User: The target is an N-acetyltransferase from Actinomycetes.

Target sequence: MTDDNRTNDPAANGDRDRDENETPVRDDNRAIPGDREIEVRDELENNRFALVVDEEYAGFAYYEKFTGMRDFTHTEIEGAFEGQGLSKILIKEALDQAIIAGDEIVATCPAVRRFIRKNPEYRDRVRVNE

Starting antibody Fv, numbered sequentially along each chain: VH: QVQLVQSGAEVKKPGSSVKVSCKASGYTFSRYGLHWVRQAPGQGLEWIGWIISGLGWIEYNEKFKGKATITADESTNTAYMELSSLRSEDTAVYYCARSDDSPALDYWGQGTLVTVSS VL: DIQMTQSPSTLSASVGDRVTITCRSSQSVTLFLGVNLLEWYQQKPGKAPKLLIYKASNLQSGVPARFSGSGSGTEFTLTISSLQPDDFATYYCFQTYSRSFTFGQGTKVEVK

Here is the predicted structure of the unmutated complex.
């Protein structure tokens, strides 16, 4: 399934007003749903995973790091990027990168708890903080 | 540099208890796991349990639940393991070890011999 | 608890030999993302163990390149490509998949 399976609508080019004399901005930003470049980066110095959409910060999953574990404390999506399903992508990638790094997960953040409840394969690496 | 220094050897009678200490230096103590491992004479290694003091997390090997109590003092960067109701089978060298990010036991203490004899 | 069984229990070898030690777990120690939560330790008499390999195949800093690890799931190997005098020791595998971590029983590599 491609990244924009929901957005493969044929009307996305909708505007014939492409300005051929200008930069390519007019070509892609208004009318055409496209493949956005989405990346989740572990920014260890800032204790967060950063969601980056087309080289712009779109959200963060903050954590407190202990050896062999991360406590995910809160998650935010920037206002311009809300309502697009991006928090699920951010949380999934953050958990996967942490687990690949060898970490167990503590889910203080409610959004992370909800994600784990819906994706039980993560439970073997999740620890309840008591 | 990371260093784990354990308390000295102990000779104990059956039925008594012992508390072994492990003083850590060279790293942020509260953020790393501190493990206890024993080795009876001529035998292999047995994992006892671990603590991450900054989280209050303690895990025990089921075999040692009720036998070992692991604690830590963040003000002195010292972990402790207390063994209760000592028997001759508890004679062993007891090691502390730090876990790293992978998580693996990358630094070990020098070991503490506990001898239980009448 | 996950049982870890090493073979052989004792191995006689000469300097220059290729040495292979096997560790089998009673259940998989591989996470759903492919991470192998298995380590290898070396121990010499009277000394604390020393980490050699983590995550089944990653060589710890300062460990000679003649050591390597491989495997996944329930079967793992430690290989010494050309045994050196310093390598006569006991080797342990260790799993951290479950929260009750377990060592294998050990493999003693001794001079032939």
């Amino acid at each position: 399934m491609t990244d924009d399976n929901r957005t493969n609508d044929p009307a996305a080019n909708g505007d014939r007003d492409r300005d051929e004399n200008e930069t390519p901005v007019r070509d892609d930003n208004r009318a055409i749903p496209g493949d956005r470049e989405i990346e989740v980066r572990d920014e260890l110095e800032n204790n967060r995973f950063a969601l980056v959409v087309d080289e712009e910060y779109a959200g963060f999953a903050y954590y407190e790091k202990f050896t062999g574990m991360r406590d995910f404390t809160h998650t935010e999506i920037e206002g311009a990027f809300e309502g697009q399903g991006l928090s699920k992508i951010l949380i999934k990638e953050a958990l996967d990168q942490a687990i690949i790094a060898g970490d167990e997960i503590v889910a203080t953040c409610p959004a992370v708890r909800r994600f784990i409840r819906k994706n039980p394969e993560y439970r073997d690496r999740v620890r309840v903080n008591e | 540099q990371v260093q784990l220094v354990q308390s000295g050897a102990e000779v104990k009678k059956p039925g008594s208890s012992v508390k072994v200490s492990c003083k850590a230096s060279g790293y942020t103590f509260s953020r790393y796991g501190l493990h206890w491992v024993r080795q009876a004479p001529g035998q292999g290694l047995e994992w006892i349990g671990w603590i991450i003091s900054g989280l209050g997390w303690i895990e025990y090997n089921e075999k040692f639940k009720g036998k070992a109590t692991i604690t830590a003092d963040e003000s002195t960067n010292t972990a402790y393991m207390e063994l209760s109701s000592l028997r001759s089978e508890d004679t062993a060298v007891y090691y502390c070890a730090r876990s790293d990010d992978s998580p693996a036991l990358d630094y070990w203490g020098q070991g503490t011999l506990v001898t239980v004899s009448s | 608890d996950i049982q870890m069984t090493q073979s052989p229990s004792t191995l006689s070898a000469s300097v220059g030999d290729r040495v292979t030690i096997t560790c089998r777990s009673s259940q998989s120690v591989t996470l759903f993302l492919g991470v192998n939560l298995l380590e290898w330790y070396q121990q010499k008499p009277g000394k604390a163990p020393k980490l050699l390999i983590y995550k089944a195949s990653n060589l710890q800093s300062g460990v000679p390149a003649r050591f390597s690890g491989s495997g996944s799931g329930t079967e793992f190997t430690l290989t010494i490509s050309s045994l050196q005098p310093d390598d006569f020791a006991t080797y342990y595998c260790f799993q951290t998949y479950s929260r009750s971590f377990t060592f294998g029983q050990g493999t003693k590599v001794e001079v032939k």

Advisor: All structures and outcomes discussed here are computed predictions, not laboratory measurements.

User: The first round changes heavy-chain Asp100 to Glu and light-chain Leu31 to Asn. What happens?

Advisor: The modelled interaction gets stronger, and both substitutions enter the baseline, the best design so far. Either acid only grazes target Thr67. Light-chain Leu31 rests against target Arg125, whereas Asn just brushes it and Ile99. Elsewhere, the heavy chain gains packing against target Met69 and Val128, while a salt bridge to target Glu104 disappears. Neither substitution can be credited alone.

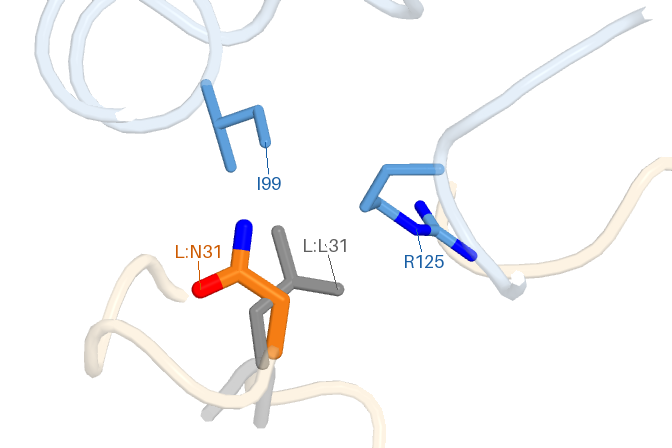
Light-chain Leu31 (gray) to Asn (orange), with target Ile99 and Arg125 (blue). Dashes in these pictures mark polar contacts in a single prediction; the discussion ignores those that don't recur across predictions.

User: What about heavy-chain Trp57 to Tyr?

Advisor: This is expected to enhance affinity greatly, and it joins the baseline. The smaller CDR-H2 ring keeps contact with target Met69, Arg127 and Val128 but leaves Asn129, while heavy-chain Leu55 reaches target Asp71. Tyrosine may fit this patch better, covering it with less bulk.

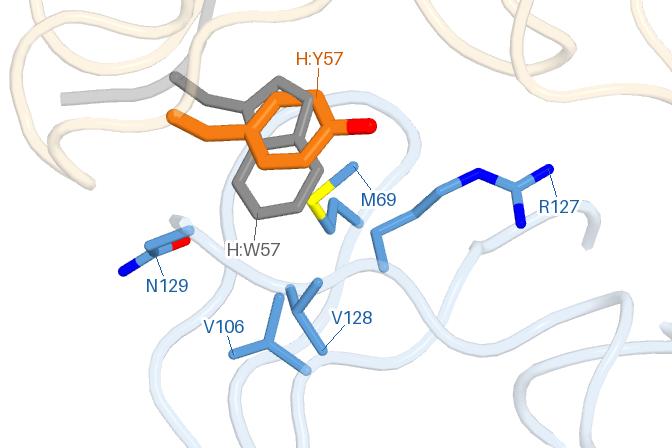
Heavy-chain Trp57 to Tyr, with target Met69, Arg127, Val128 and Asn129.

User: And light-chain Ser98 to Ile with Arg99 to Thr?

Advisor: The modelled interaction weakens, so the baseline stays. In CDR-L3, position 98 remains peripheral, but Thr99 loses arginine's hydrogen bond to the target Val126 backbone and its packing against Arg127. Lost reach is a plausible cause, though the substitutions are not separated.

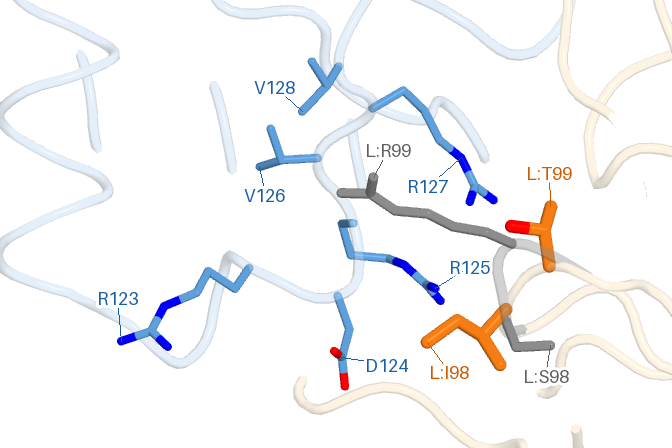
Light-chain Ser98 to Ile and Arg99 to Thr, with target Arg123 through Val128.

User: What does light-chain Tyr97 to Ala do?

Advisor: It is expected to reduce affinity and is dropped. This CDR-L3 tyrosine lies against target Arg125 and hydrogen-bonds to Asp124, while its backbone bonds to target Arg125 and Arg127. Alanine keeps only the backbone bond to Arg125, and is probably too small to cover that side chain.

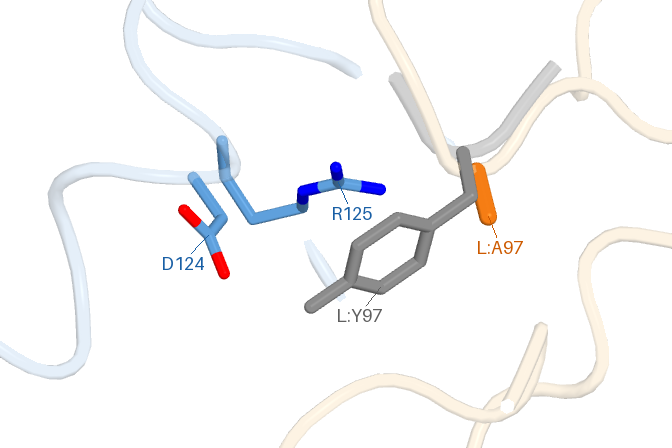
Light-chain Tyr97 to Ala, with target Asp124 and Arg125.

User: How about light-chain Phe32 to Leu with Arg99 to Asp?

Advisor: The modelled interaction gets much weaker, and neither is kept. In CDR-L1, leucine still meets target Ile99, Glu121 and Tyr122. Aspartate forms a salt bridge with target Arg127, replacing arginine's packing there and its bond to Val126. Charge pairing apparently cannot offset losing the ring, the long side chain, or both.

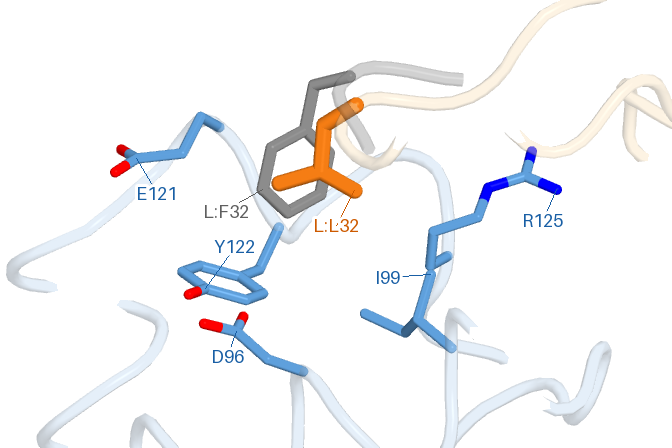
Light-chain Phe32 to Leu, with target Ile99, Glu121 and Tyr122.

User: And light-chain Tyr97 to Lys?

Advisor: Predicted affinity falls, so tyrosine stays. Lysine makes a salt bridge with target Asp124 but gives up the packing against Arg125 and the backbone bond to Arg127. As with alanine, the missing ring may be what matters.

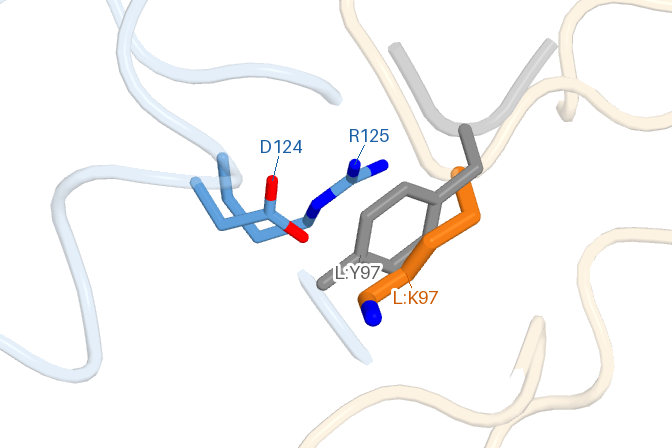
Light-chain Tyr97 to Lys, with target Asp124 and Arg125.

User: What comes of heavy-chain Leu105 to Ile?

Advisor: The modelled interaction strengthens, making this the baseline. Neither CDR-H3 residue holds a contact with the target, so the effect is presumably indirect, perhaps through loop shape. Target Thr67 gains contacts with heavy-chain Gly33, Trp50 and Glu100 while losing some with Arg31 and Tyr32. Heavy-chain Asp101 also loses its salt bridge to target Lys65.

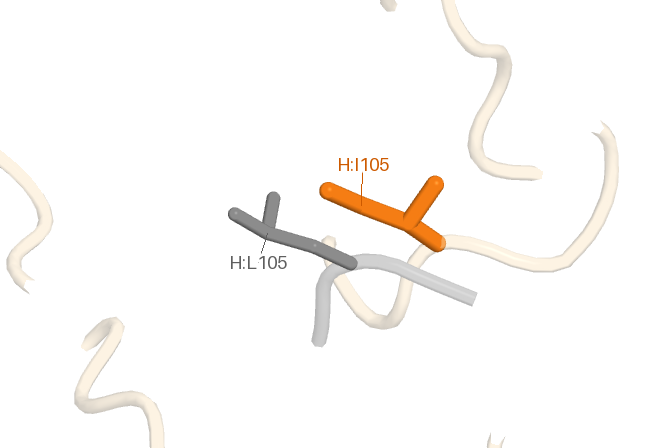
Heavy-chain Leu105 to Ile, with no target residue close enough to draw.

User: This round changes heavy-chain Pro103 to Tyr. How does it fare?

Advisor: It is expected to reduce affinity sharply and is discarded. Proline sits against target Gly68; tyrosine also reaches Thr67 and Glu104 and adds hydrogen bonds, although light-chain Asn31 loses its bond to target Ile99. These contacts hardly explain the drop. Proline's rigidity may support CDR-H3.

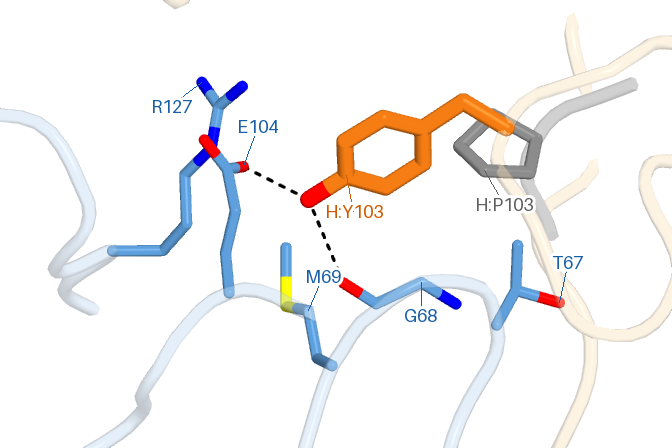
Heavy-chain Pro103 to Tyr, with target Thr67, Gly68 and Glu104.

User: What about heavy-chain Ser102 to Arg?

Advisor: Predicted affinity is about the same, and the baseline stands. Both CDR-H3 residues merely skim target Thr67 and Gly68, and new CDR-H2 contacts with target Asn129 bring no evident benefit.

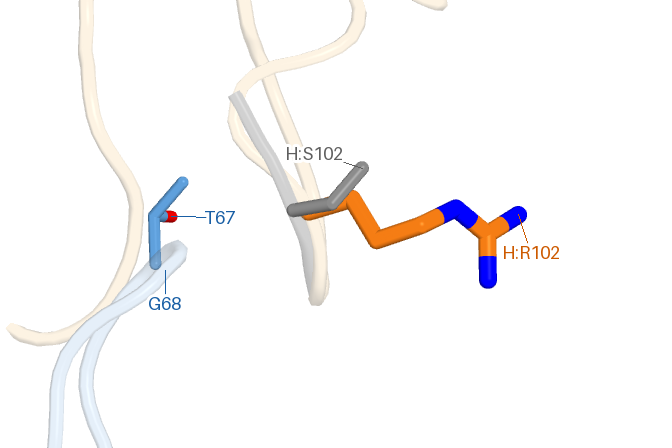
Heavy-chain Ser102 to Arg, with target Thr67 and Gly68.

User: And heavy-chain Tyr57 to Glu with light-chain Val35 to Phe?

Advisor: Together they weaken the modelled interaction greatly and are set aside. Glutamate keeps target Met69 and forms a salt bridge with Arg127, but loses the ring's packing against Arg127 and Val128. In CDR-L1, phenylalanine extends valine's contact with target Ile100 to Ala101 and Gly102, while light-chain Tyr97 loses hydrogen bonds. Either substitution could be responsible.

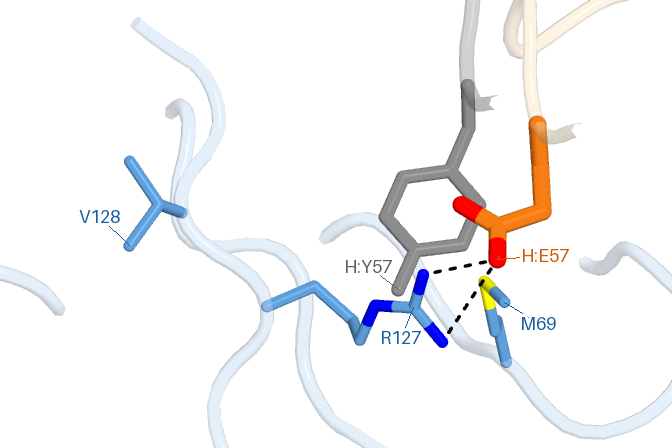
Heavy-chain Tyr57 to Glu, with target Met69, Arg127 and Val128.

User: What does light-chain Lys55 to Ser do?

Advisor: The modelled interaction holds steady, and lysine stays. Serine loses this CDR-L2 residue's hydrogen bond to the target Ala101 backbone, suggesting that the bond contributes little.

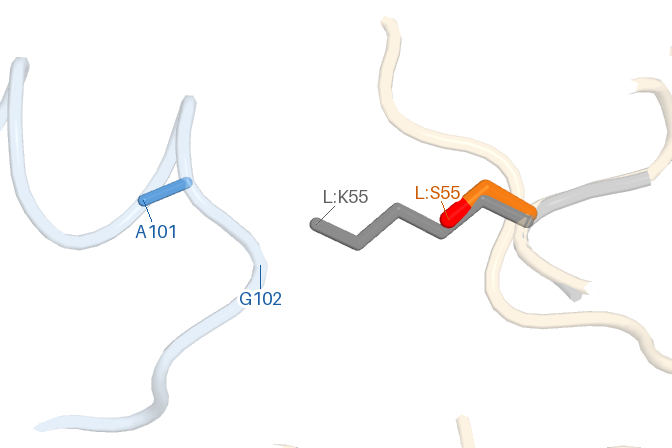
Light-chain Lys55 to Ser, with target Ala101 and Gly102.

User: How about light-chain Arg99 to Pro?

Advisor: Proline is expected to reduce affinity and is not adopted. The bond to target Val126 vanishes, contact with Arg127 becomes faint, and light-chain Tyr97 loses its backbone bond to that residue. A long side chain seems useful here, though proline may also distort the loop.

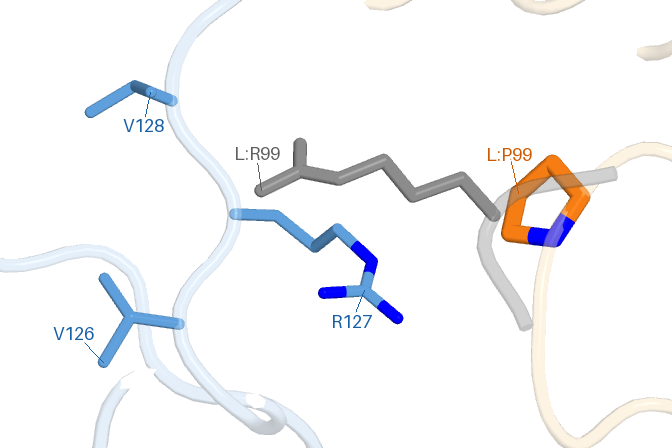
Light-chain Arg99 to Pro, with target Val126, Arg127 and Val128.

User: And light-chain Lys55 to Ile?

Advisor: Expected affinity hardly moves, leaving the baseline as it is. Like serine, isoleucine gives up the bond to target Ala101 and makes no lasting contact, so the position appears tolerant.

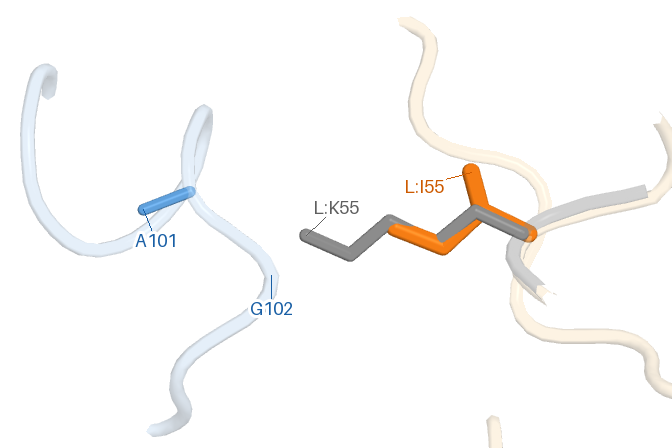
Light-chain Lys55 to Ile, with target Ala101 and Gly102.

User: What happens with light-chain Leu37 to Phe?

Advisor: The modelled interaction gets weaker, so leucine remains. This CDR-L1 leucine lightly touches target Gly102, Glu104 and Arg125. Phenylalanine settles against Gly102, but light-chain Tyr97 loses its bond to target Asp124. The extra bulk may disturb its neighbours.

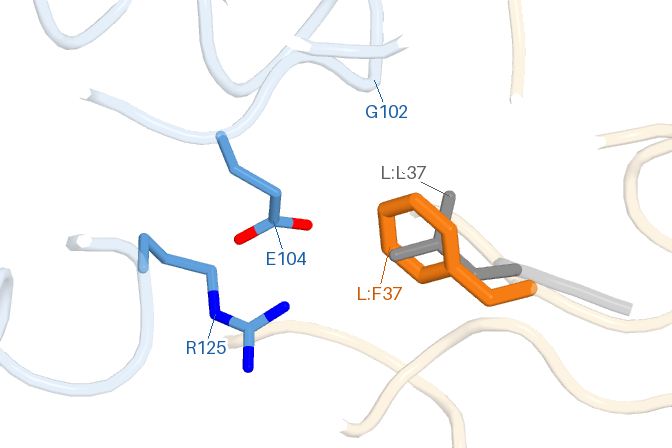
Light-chain Leu37 to Phe, with target Gly102, Glu104 and Arg125.

User: What about heavy-chain Gly56 to Asn?

Advisor: No real change in affinity is predicted, and glycine is retained. A backbone hydrogen bond from CDR-H2 to target Glu130 gives way to a glancing contact with Asn129, so gripping the target's tail may matter little.

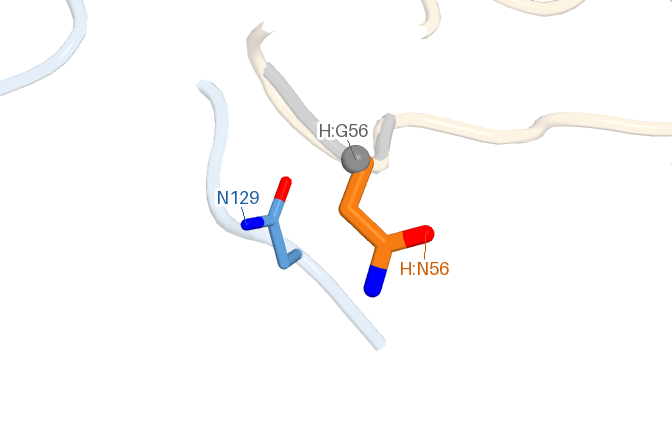
Heavy-chain Gly56 to Asn, with target Asn129.

User: And light-chain Tyr97 to Phe?

Advisor: The modelled interaction is essentially unchanged, and the baseline keeps tyrosine. Phenylalanine loses the hydrogen bond to target Asp124 but preserves the Arg125 packing and the backbone bonds. Alongside alanine and lysine, this suggests that the ring matters more than its hydroxyl.

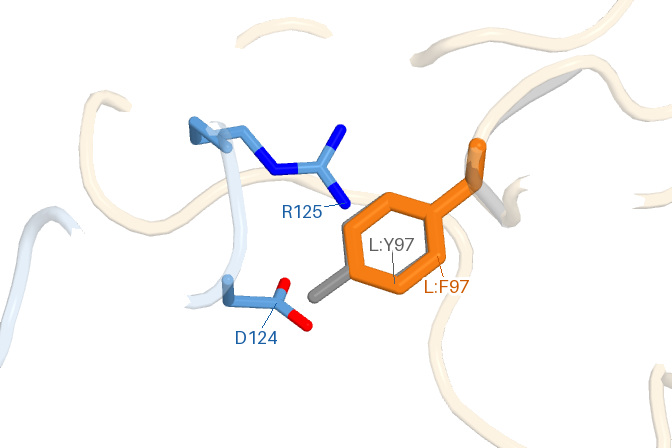
Light-chain Tyr97 to Phe, with target Asp124 and Arg125.

User: What does light-chain Arg99 to Lys do?

Advisor: Predicted affinity stays level, so arginine remains. Lysine still lies along target Arg127 without bonding to Val126. Threonine, aspartate and proline all lack that packing, which suggests that it counts for more than the hydrogen bond, despite the like charges.

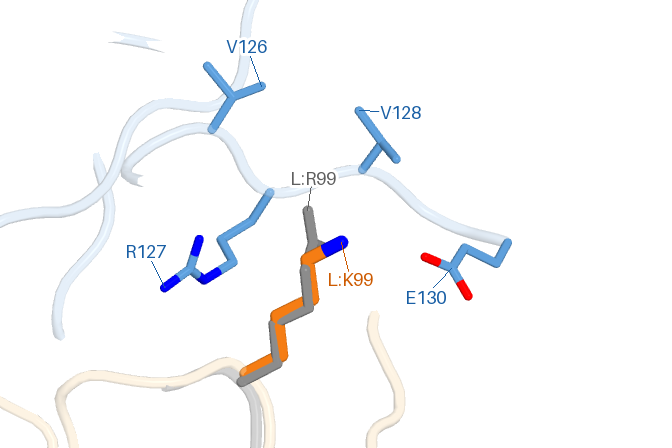
Light-chain Arg99 to Lys, with target Val126, Arg127, Val128 and Glu130.

User: Which design is best overall?

Advisor: It carries heavy-chain Trp57 to Tyr, Asp100 to Glu and Leu105 to Ile, plus light-chain Leu31 to Asn. Its interface is confidently predicted, and its modelled interaction is much stronger than at the start.

Its sequence: VH: QVQLVQSGAEVKKPGSSVKVSCKASGYTFSRYGLHWVRQAPGQGLEWIGWIISGLGYIEYNEKFKGKATITADESTNTAYMELSSLRSEDTAVYYCARSEDSPAIDYWGQGTLVTVSS VL: DIQMTQSPSTLSASVGDRVTITCRSSQSVTNFLGVNLLEWYQQKPGKAPKLLIYKASNLQSGVPARFSGSGSGTEFTLTISSLQPDDFATYYCFQTYSRSFTFGQGTKVEVK

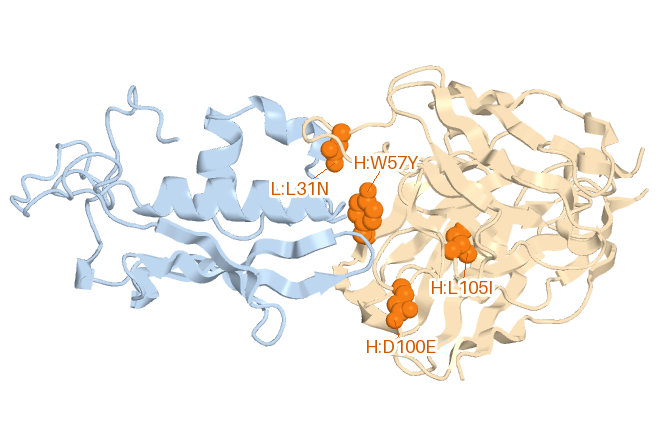
The final complex, with the target pale blue, the binder pale orange and substituted side chains as orange spheres.

User: What does this target want from a binder?

Advisor: The predictions favor tyrosine at heavy-chain 57, against target Met69, Arg127 and Val128, an aromatic ring at light-chain 97, against target Arg125, and arginine or lysine at light-chain 99, along target Arg127. In CDR-H3 they favor Pro103 and Ile105, with the loop's backbone bonding around target Thr67.

The best model also has hydrophobic cover: heavy-chain Trp50, Ile52 and Leu55 around target Phe66 and Met69, and light-chain Phe32, Leu33 and Val35 around target Ile99 and Ile100, though none is varied alone. Light-chain 55 and heavy-chain 56 and 102 tolerate the substitutions tried.

The predictions disfavor removing the ring at light-chain 97, short side chains at light-chain 99, and bulky aromatics at heavy-chain 103 or light-chain 37. Designs that trade packing for a salt bridge are consistently predicted to bind more weakly.